# Mutational analysis of an antibody Fv designed against diphthamide biosynthesis protein 3

The target, eukaryotic diphthamide biosynthesis protein 3: MSTYDQIEIEDMTFHPDSQMFTYPCPCGDRFQILLDDMFDGEAIAVCPSCSLMIDVIFEKEDLDEYYEEAGIAPPQPIAAAA

The starting Fv: VH: QVQLVQSGAEVKKPGSSVKVSCKASGGTLSDGTLSWVRQAPGQGLEWMGWILPGFGITNYAQKFQGRVIITADESSNTAYMELNSLKSEDTAVYYCAKGIITIDDTGHDEYYQALGIWGQGTMVTVSS VL: DIVLTQTPLSLPVSLGDQASISCRSSQSAVDEFGNNDFHWYLQKPGQSPKLLIYKISNRFSGVPDRFSGSGSGTDFTLKISRVEAEDLGVYFCSQVGEKNTITFGAGTKLELK

The starting site centred on the target loop bearing Pro26 and Cys27, met by all three heavy-chain CDRs and by CDR-L3. CDR-H2 also reached Tyr4, Cys50 and Leu52, while CDR-L1 lay against the strands carrying His15, Met20, Thr22, Arg30 and Gln32.

All structures and binding outcomes here were computed, and none was measured. Antibody residues carry the prefix H: or L: and are numbered sequentially along each chain; unprefixed residues belong to the target. Each mutant was built on and compared with the reference, the best design up to that point.

## 1. Mutant at H:32, H:50, H:55 and H:111

This mutant combined H:glycine 32 to tyrosine, H:tryptophan 50 to phenylalanine, H:phenylalanine 55 to tryptophan and H:tyrosine 111 to phenylalanine. It was predicted to bind far less tightly than the reference and was discarded.

In the reference, H:Gly32 grazed Pro26, H:Trp50 rested on Cys27, H:Phe55 lay against Tyr4 and Leu52, and H:Tyr111 covered Cys25 and Pro26. The mutant yielded no reliable pose. Reshaping so much of the surface around the central loop may have spoiled the fit, but no single mutation could be blamed.

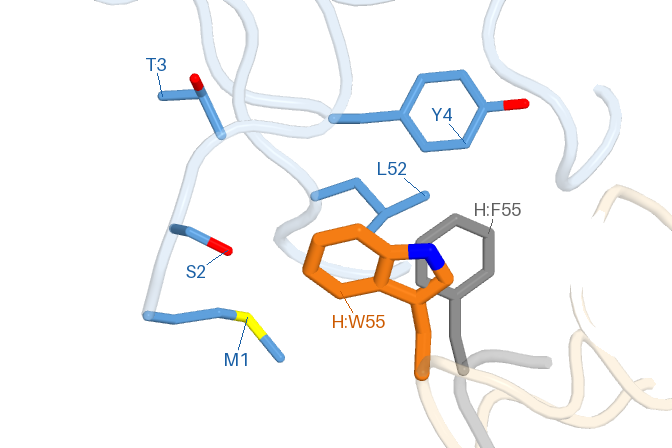
H:phenylalanine 55 to tryptophan near Tyr4 and Leu52, with the old side chain in gray, the new one in orange and target residues in blue. These views use one predicted model apiece and draw its polar contacts as dashes; the discussion ignores those that don't recur across predictions.

## 2. Mutant at L:37

For L:aspartate 37 to tyrosine, in CDR-L1, binding was expected to be weaker than that of the reference, which was retained.

The aspartate had made no stable target contact, and the tyrosine only brushed Arg30. L:Glu32 gained a hydrogen bond to Gln32 and L:Phe33 gained contact with Arg30, while H:Leu52 lost Cys27. These mixed changes did not clearly explain the decline.

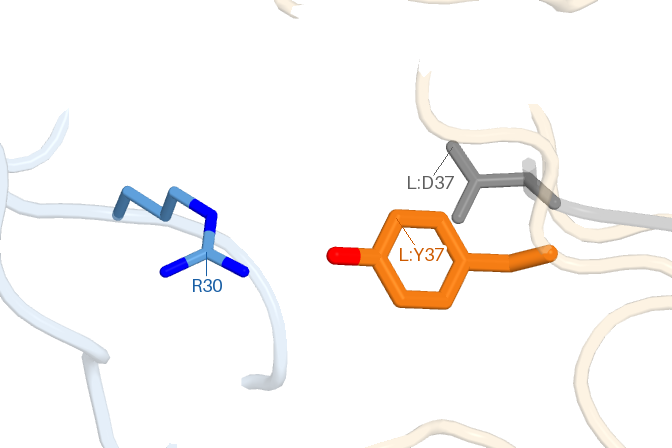
L:aspartate 37 to tyrosine, shown with Arg30.

## 3. Mutant at H:32, H:55, H:57 and H:109

The mutations were H:glycine 32 to aspartate, H:phenylalanine 55 to leucine, H:isoleucine 57 to tyrosine and H:aspartate 109 to methionine. Judged against the reference, they conferred greatly diminished predicted binding and were dropped.

H:Phe55 and H:Ile57 had together covered the hydrophobic patch of Tyr4, Cys50 and Leu52, whereas H:Gly32 and H:Asp109 had only skimmed Pro26 and Pro24, respectively. The mutant could not be placed with confidence. Poorer coverage of that patch, or a charge beside Pro26, might have contributed.

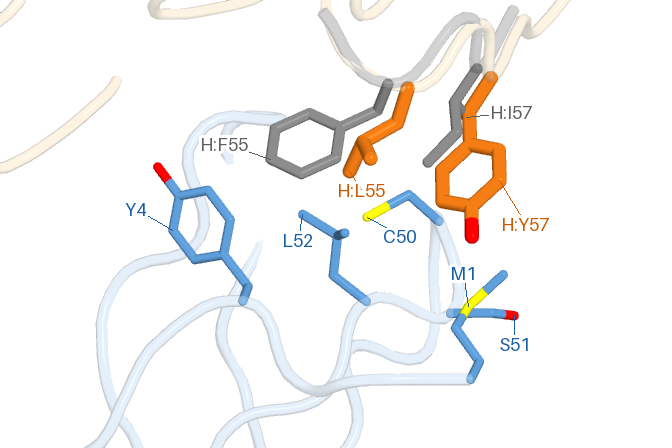
H:isoleucine 57 to tyrosine and H:phenylalanine 55 to leucine, shown with Tyr4, Cys50 and Leu52.

## 4. Mutant at H:33

The predicted effect of H:threonine 33 to phenylalanine, in CDR-H1, was to weaken binding, and the threonine was kept.

The small threonine had sat directly against Cys27, and with phenylalanine no dependable pose emerged. Since H:Trp50 and H:Leu52 also crowded around this cysteine, there was probably too little room for a ring.

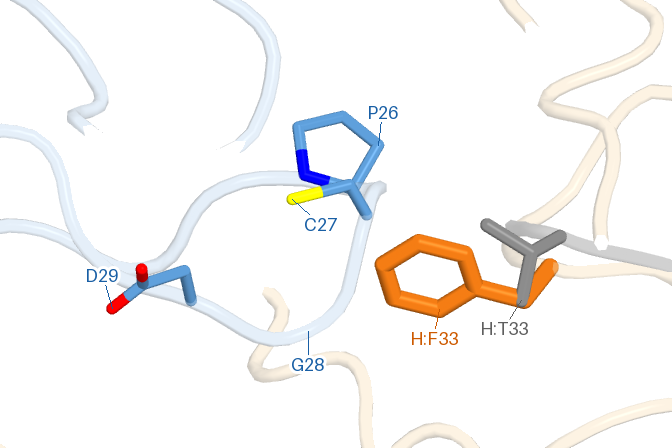
H:threonine 33 to phenylalanine, superimposed on the reference pose, beside Pro26, Cys27, Gly28 and Asp29.

## 5. Mutant at H:109

H:aspartate 109 to isoleucine, in CDR-H3, had essentially no effect on predicted binding, so the reference stood.

Both side chains made only glancing contact with Pro24, although H:Leu52 lost its contact with the target's Leu52. Tolerance of both an acid and a branched hydrocarbon suggested a peripheral position.

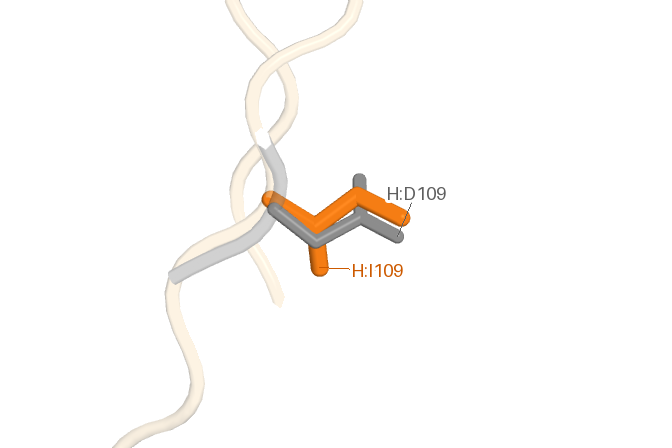
H:aspartate 109 to isoleucine, with no target residue near enough to be drawn.

## 6. Mutant at H:108, H:109, L:33 and L:99

Incorporating H:histidine 108 to methionine, H:aspartate 109 to alanine, L:phenylalanine 33 to tyrosine and L:lysine 99 to alanine was predicted to leave affinity about the same. None was adopted.

H:Met108 lay against Tyr23 and Pro24, where the histidine had met Asp11, and H:Ala109 stayed at the fringe of Pro24. L:Tyr33 kept Met20 and Thr22 but exchanged His15 and Gln32 for contact with Arg30 and hydrogen bonds to Asp29 and the Arg30 backbone. L:Ala99 scarcely reached Ser49, which the lysine had leaned on, and L:Glu32 came close to the like-charged Asp29. Gains and losses may have cancelled.

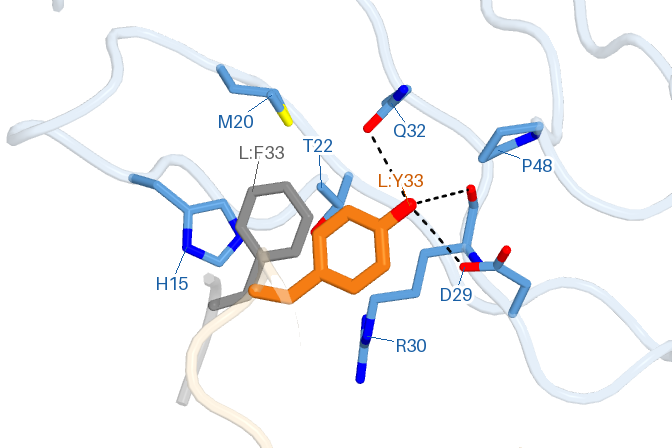
L:phenylalanine 33 to tyrosine among His15, Met20, Thr22, Asp29, Arg30 and Gln32.

## 7. Mutant at H:32, H:55, L:33 and L:35

This mutant carried H:glycine 32 to serine, H:phenylalanine 55 to tyrosine, L:phenylalanine 33 to leucine and L:asparagine 35 to methionine. It was predicted to bind about as well as the reference and was not pursued.

H:Ser32 still grazed Pro26, and H:Tyr55 preserved the contacts with Tyr4 and Leu52. The smaller L:Leu33 kept His15 and Met20, lost Thr22 and Gln32, and hydrogen-bonded to Arg30 through its own backbone. That bond may have compensated for the one L:Asn35 had made to Arg30, since L:Met35 only skirted Gly28, Asp29 and Arg30. H:Leu52 also lost Cys27, and H:Glu110 lost Pro24.

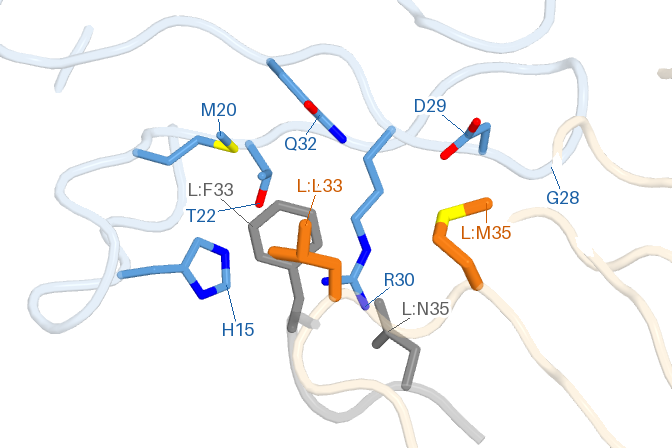
L:phenylalanine 33 to leucine and L:asparagine 35 to methionine, shown with His15, Met20, Thr22, Arg30 and Gln32.

## 8. Mutant at L:36

For L:asparagine 36 to isoleucine, in CDR-L1, binding was expected to be stronger, and this mutant became the reference.

Neither residue made a persistent target contact, but the neighbouring L:Asn35 now nestled against Arg30 as well as hydrogen-bonding to it. The benefit was therefore probably indirect, perhaps because the β-branched isoleucine favoured a better loop conformation.

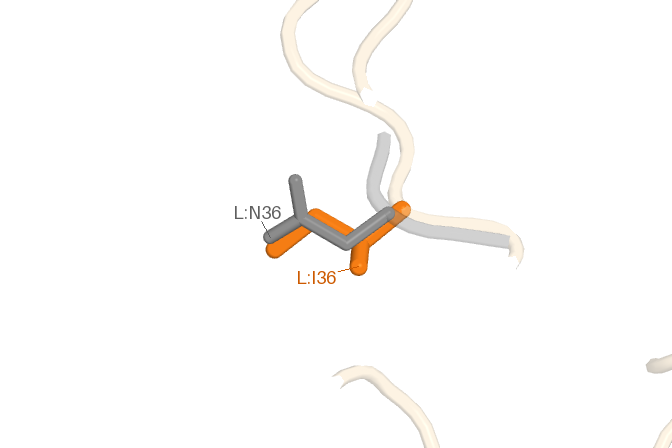
L:asparagine 36 to isoleucine, with no target residue within drawing range.

## 9. Mutant at L:100

Judged against the reference, L:asparagine 100 to glutamine, in CDR-L3, conferred improved predicted binding and was carried forward.

The asparagine had touched Cys27 and Gly28 and hydrogen-bonded to the Cys27 backbone. Glutamine, longer by a methylene, gave up that bond but extended the contact to Asp29. Its reach may have suited this stretch better. However, H:Ile57 lost Cys50, H:Glu110 lost Pro24 and L:Lys99 lost Ser49, so contacts alone did not account for the gain.

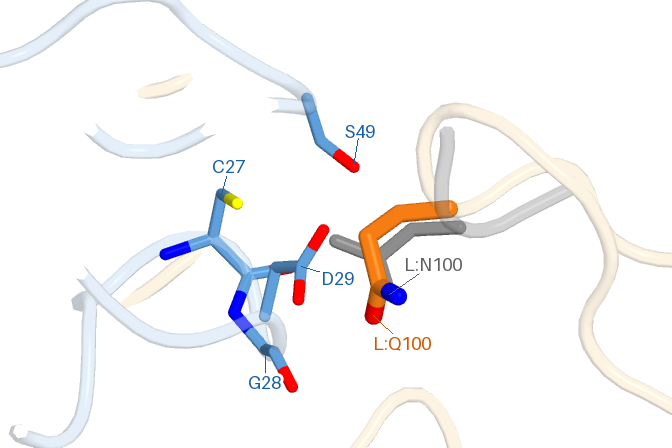
L:asparagine 100 to glutamine, shown with Cys27, Gly28, Asp29 and Ser49.

## 10. Mutant at H:106, H:112, L:32 and L:37

The predicted effect of H:threonine 106 to lysine, H:tyrosine 112 to histidine, L:glutamate 32 to glutamine and L:aspartate 37 to tyrosine was to strengthen binding. All entered the new reference.

None of the replaced residues had held a stable target contact. H:Lys106 reached from CDR-H3 to a helical segment, lying against Asp11 and hydrogen-bonding to the backbone of Glu10 and Met12. H:His112 and L:Gln32 remained unengaged, and L:Tyr37 brushed Gly28 and Asp29. H:His108 gained Tyr23, and L:Lys99 recovered Ser49.

The lysine was a plausible contributor, and removing negative charge may also have suited this acidic target, but neither effect was isolated. L:Tyr37 had been unfavourable alone in mutant 2, so either its context mattered or the other mutations outweighed it.

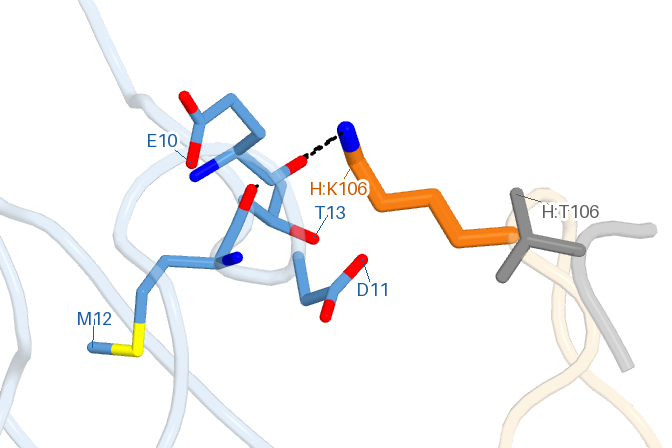
H:threonine 106 to lysine beside Glu10, Asp11, Met12 and Thr13.

## 11. Mutant at H:55, H:106, H:111 and L:100

Together, H:phenylalanine 55 to tryptophan, H:lysine 106 to valine, H:tyrosine 111 to alanine and L:glutamine 100 to tyrosine greatly weakened predicted binding and were rejected.

H:Trp55 retained Tyr4 and Leu52, but the short, nonpolar H:Val106 lost the lysine's hold on Glu10, Asp11 and Met12. H:Ala111 kept Pro26 but lost Cys25. L:Tyr100 left Cys27, stayed against Gly28 and Asp29, and hydrogen-bonded to the Gly28 backbone. L:Asn35 loosened against Arg30, and L:Lys99 lost Ser49. The shortened CDR-H3 side chains were likely, though unproven, causes.

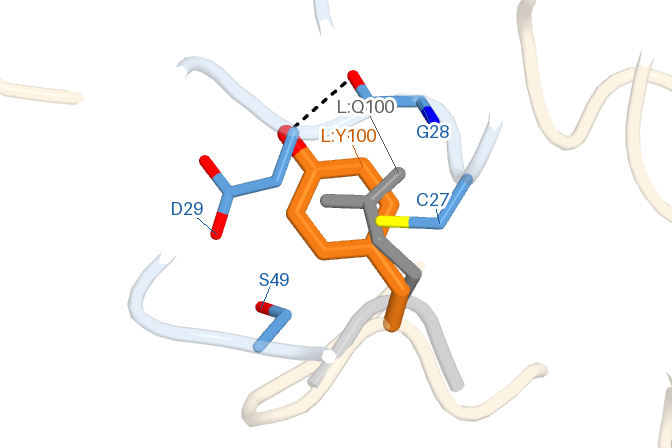
L:glutamine 100 to tyrosine, shown with Cys27, Gly28, Asp29 and Ser49.

## 12. Mutant at L:99

Incorporating L:lysine 99 to glycine, in CDR-L3, was not expected to alter affinity appreciably, and the lysine stayed.

Contact with Ser49 dwindled to a light touch. As with alanine in mutant 6, this suggested that a long, flexible side chain resting against that small polar residue contributed little.

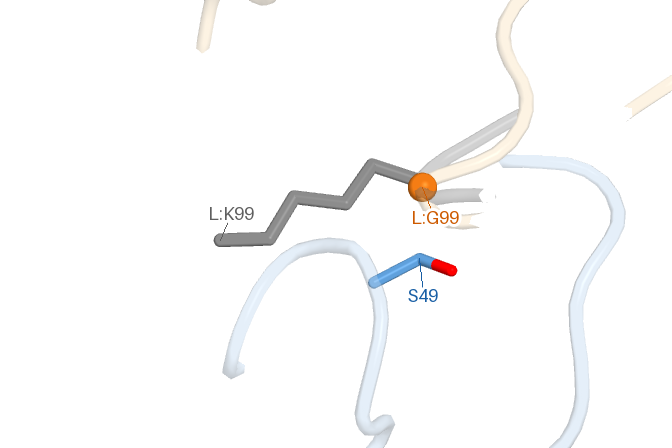
L:lysine 99 to glycine, shown with Ser49.

## 13. Mutant at H:52

The H:leucine 52 to methionine mutant was predicted to bind about as well as the reference, which remained in place.

This CDR-H2 methionine kept the leucine's contacts with Pro26 and Cys27 and added Cys50 and the target's Leu52, while H:Phe55 gained Pro26. The broader contact brought no predicted advantage, possibly because ordering the more flexible side chain offset it.

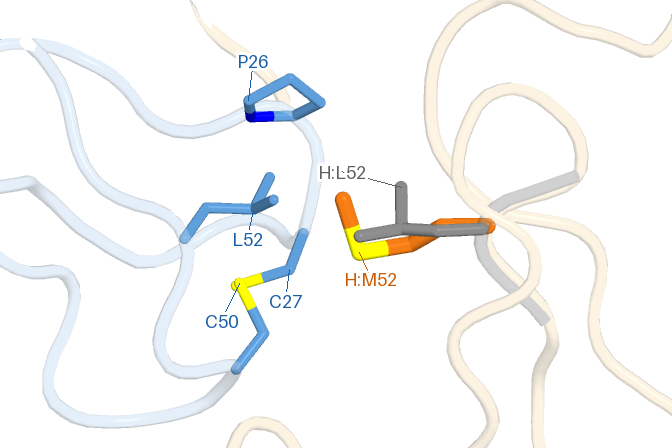
H:leucine 52 to methionine among the target's Pro26, Cys27, Cys50 and Leu52.

## 14. Mutant at H:113, L:37, L:99 and L:100

With H:glutamine 113 to leucine, L:tyrosine 37 to leucine, L:lysine 99 to threonine and L:glutamine 100 to leucine, binding was expected to be weaker. The reference was unchanged.

H:Gln113 had hydrogen-bonded to the Cys27 backbone, which the nonpolar leucine side chain could not do, and it now hardly reached that residue. L:Leu37 and L:Thr99 made no lasting contacts, and L:Asn35 loosened against Arg30. L:Leu100 maintained Cys27, Gly28 and Asp29 and added Ser49. The missing hydrogen bond was a reasonable suspect, although it was not tested alone.

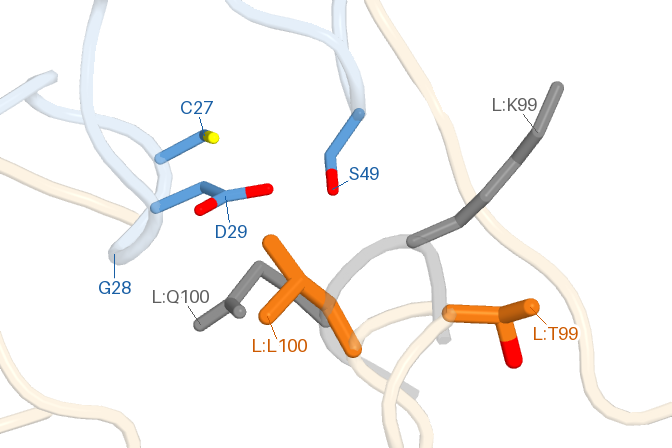
L:glutamine 100 to leucine and L:lysine 99 to threonine, shown with Cys27, Gly28, Asp29 and Ser49.

## 15. Mutant at H:57, H:104, H:106 and L:37

The mutations were H:isoleucine 57 to phenylalanine, H:aspartate 104 to glutamate, H:lysine 106 to histidine and L:tyrosine 37 to arginine. Judged against the reference, they conferred diminished predicted binding and were set aside.

H:Phe57 preserved contact with Cys50 and Leu52. H:Glu104 lost the aspartate's faint contact with Pro24, L:Arg37 found no stable partner, and H:His106 failed to engage Glu10, Asp11 or Met12. Elsewhere, H:Tyr111 shifted from Cys25 to Cys27, H:Glu110 met Pro24, L:Gln100 hydrogen-bonded to the Cys27 backbone, and L:Asn35 loosened against Arg30. As in mutant 11, the decline accompanied loss of H:Lys106, supporting a role for its length and charge without proving one.

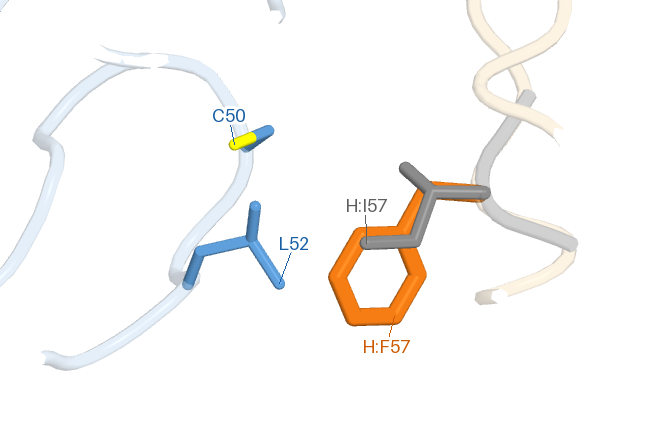
H:isoleucine 57 to phenylalanine, shown with Cys50 and Leu52.

## The final design and the preferences of the target

Mutant 10 was the best design overall: VH: QVQLVQSGAEVKKPGSSVKVSCKASGGTLSDGTLSWVRQAPGQGLEWMGWILPGFGITNYAQKFQGRVIITADESSNTAYMELNSLKSEDTAVYYCAKGIITIDDKGHDEYHQALGIWGQGTMVTVSS VL: DIVLTQTPLSLPVSLGDQASISCRSSQSAVDQFGNIYFHWYLQKPGQSPKLLIYKISNRFSGVPDRFSGSGSGTDFTLKISRVEAEDLGVYFCSQVGEKQTITFGAGTKLELK

It differed from the start by H:Lys106, H:His112, L:Gln32, L:Ile36, L:Tyr37 and L:Gln100, and was predicted to bind far better. Its confidently modelled interface also included a salt bridge between H:Glu110 and Arg30.

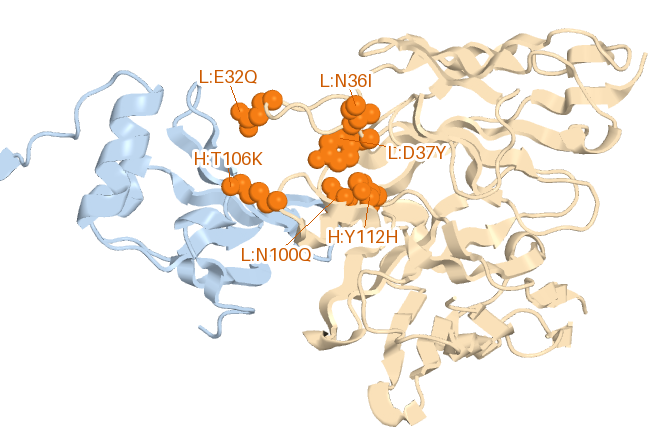
The final complex, with the target in pale blue, the binder in pale orange and side chains differing from the start as orange spheres.

The predictions favoured close enclosure of the Pro26–Cys27 loop: a small residue at H:33, leucine or methionine at H:52, and glutamine at L:100. They were also consistent with keeping the aromatic H:Trp50 and H:Tyr111 and the hydrogen-bonding H:Gln113, though these were changed only in combinations. Around this core, the best design placed hydrophobic H:55 and H:57 over Tyr4, Cys50 and Leu52, hydrophobic L:33 against Met20, and lysine at H:106 beside Glu10 to Met12. Isoleucine at L:36 appeared to help indirectly, by settling L:Asn35 against Arg30.

H:109 and L:99 tolerated quite different side chains. The predictions argued against a bulky ring at H:33, tyrosine introduced alone at L:37, and combinations that reshaped the heavy-chain surface around the central loop or removed the polar contacts of H:106 or H:113.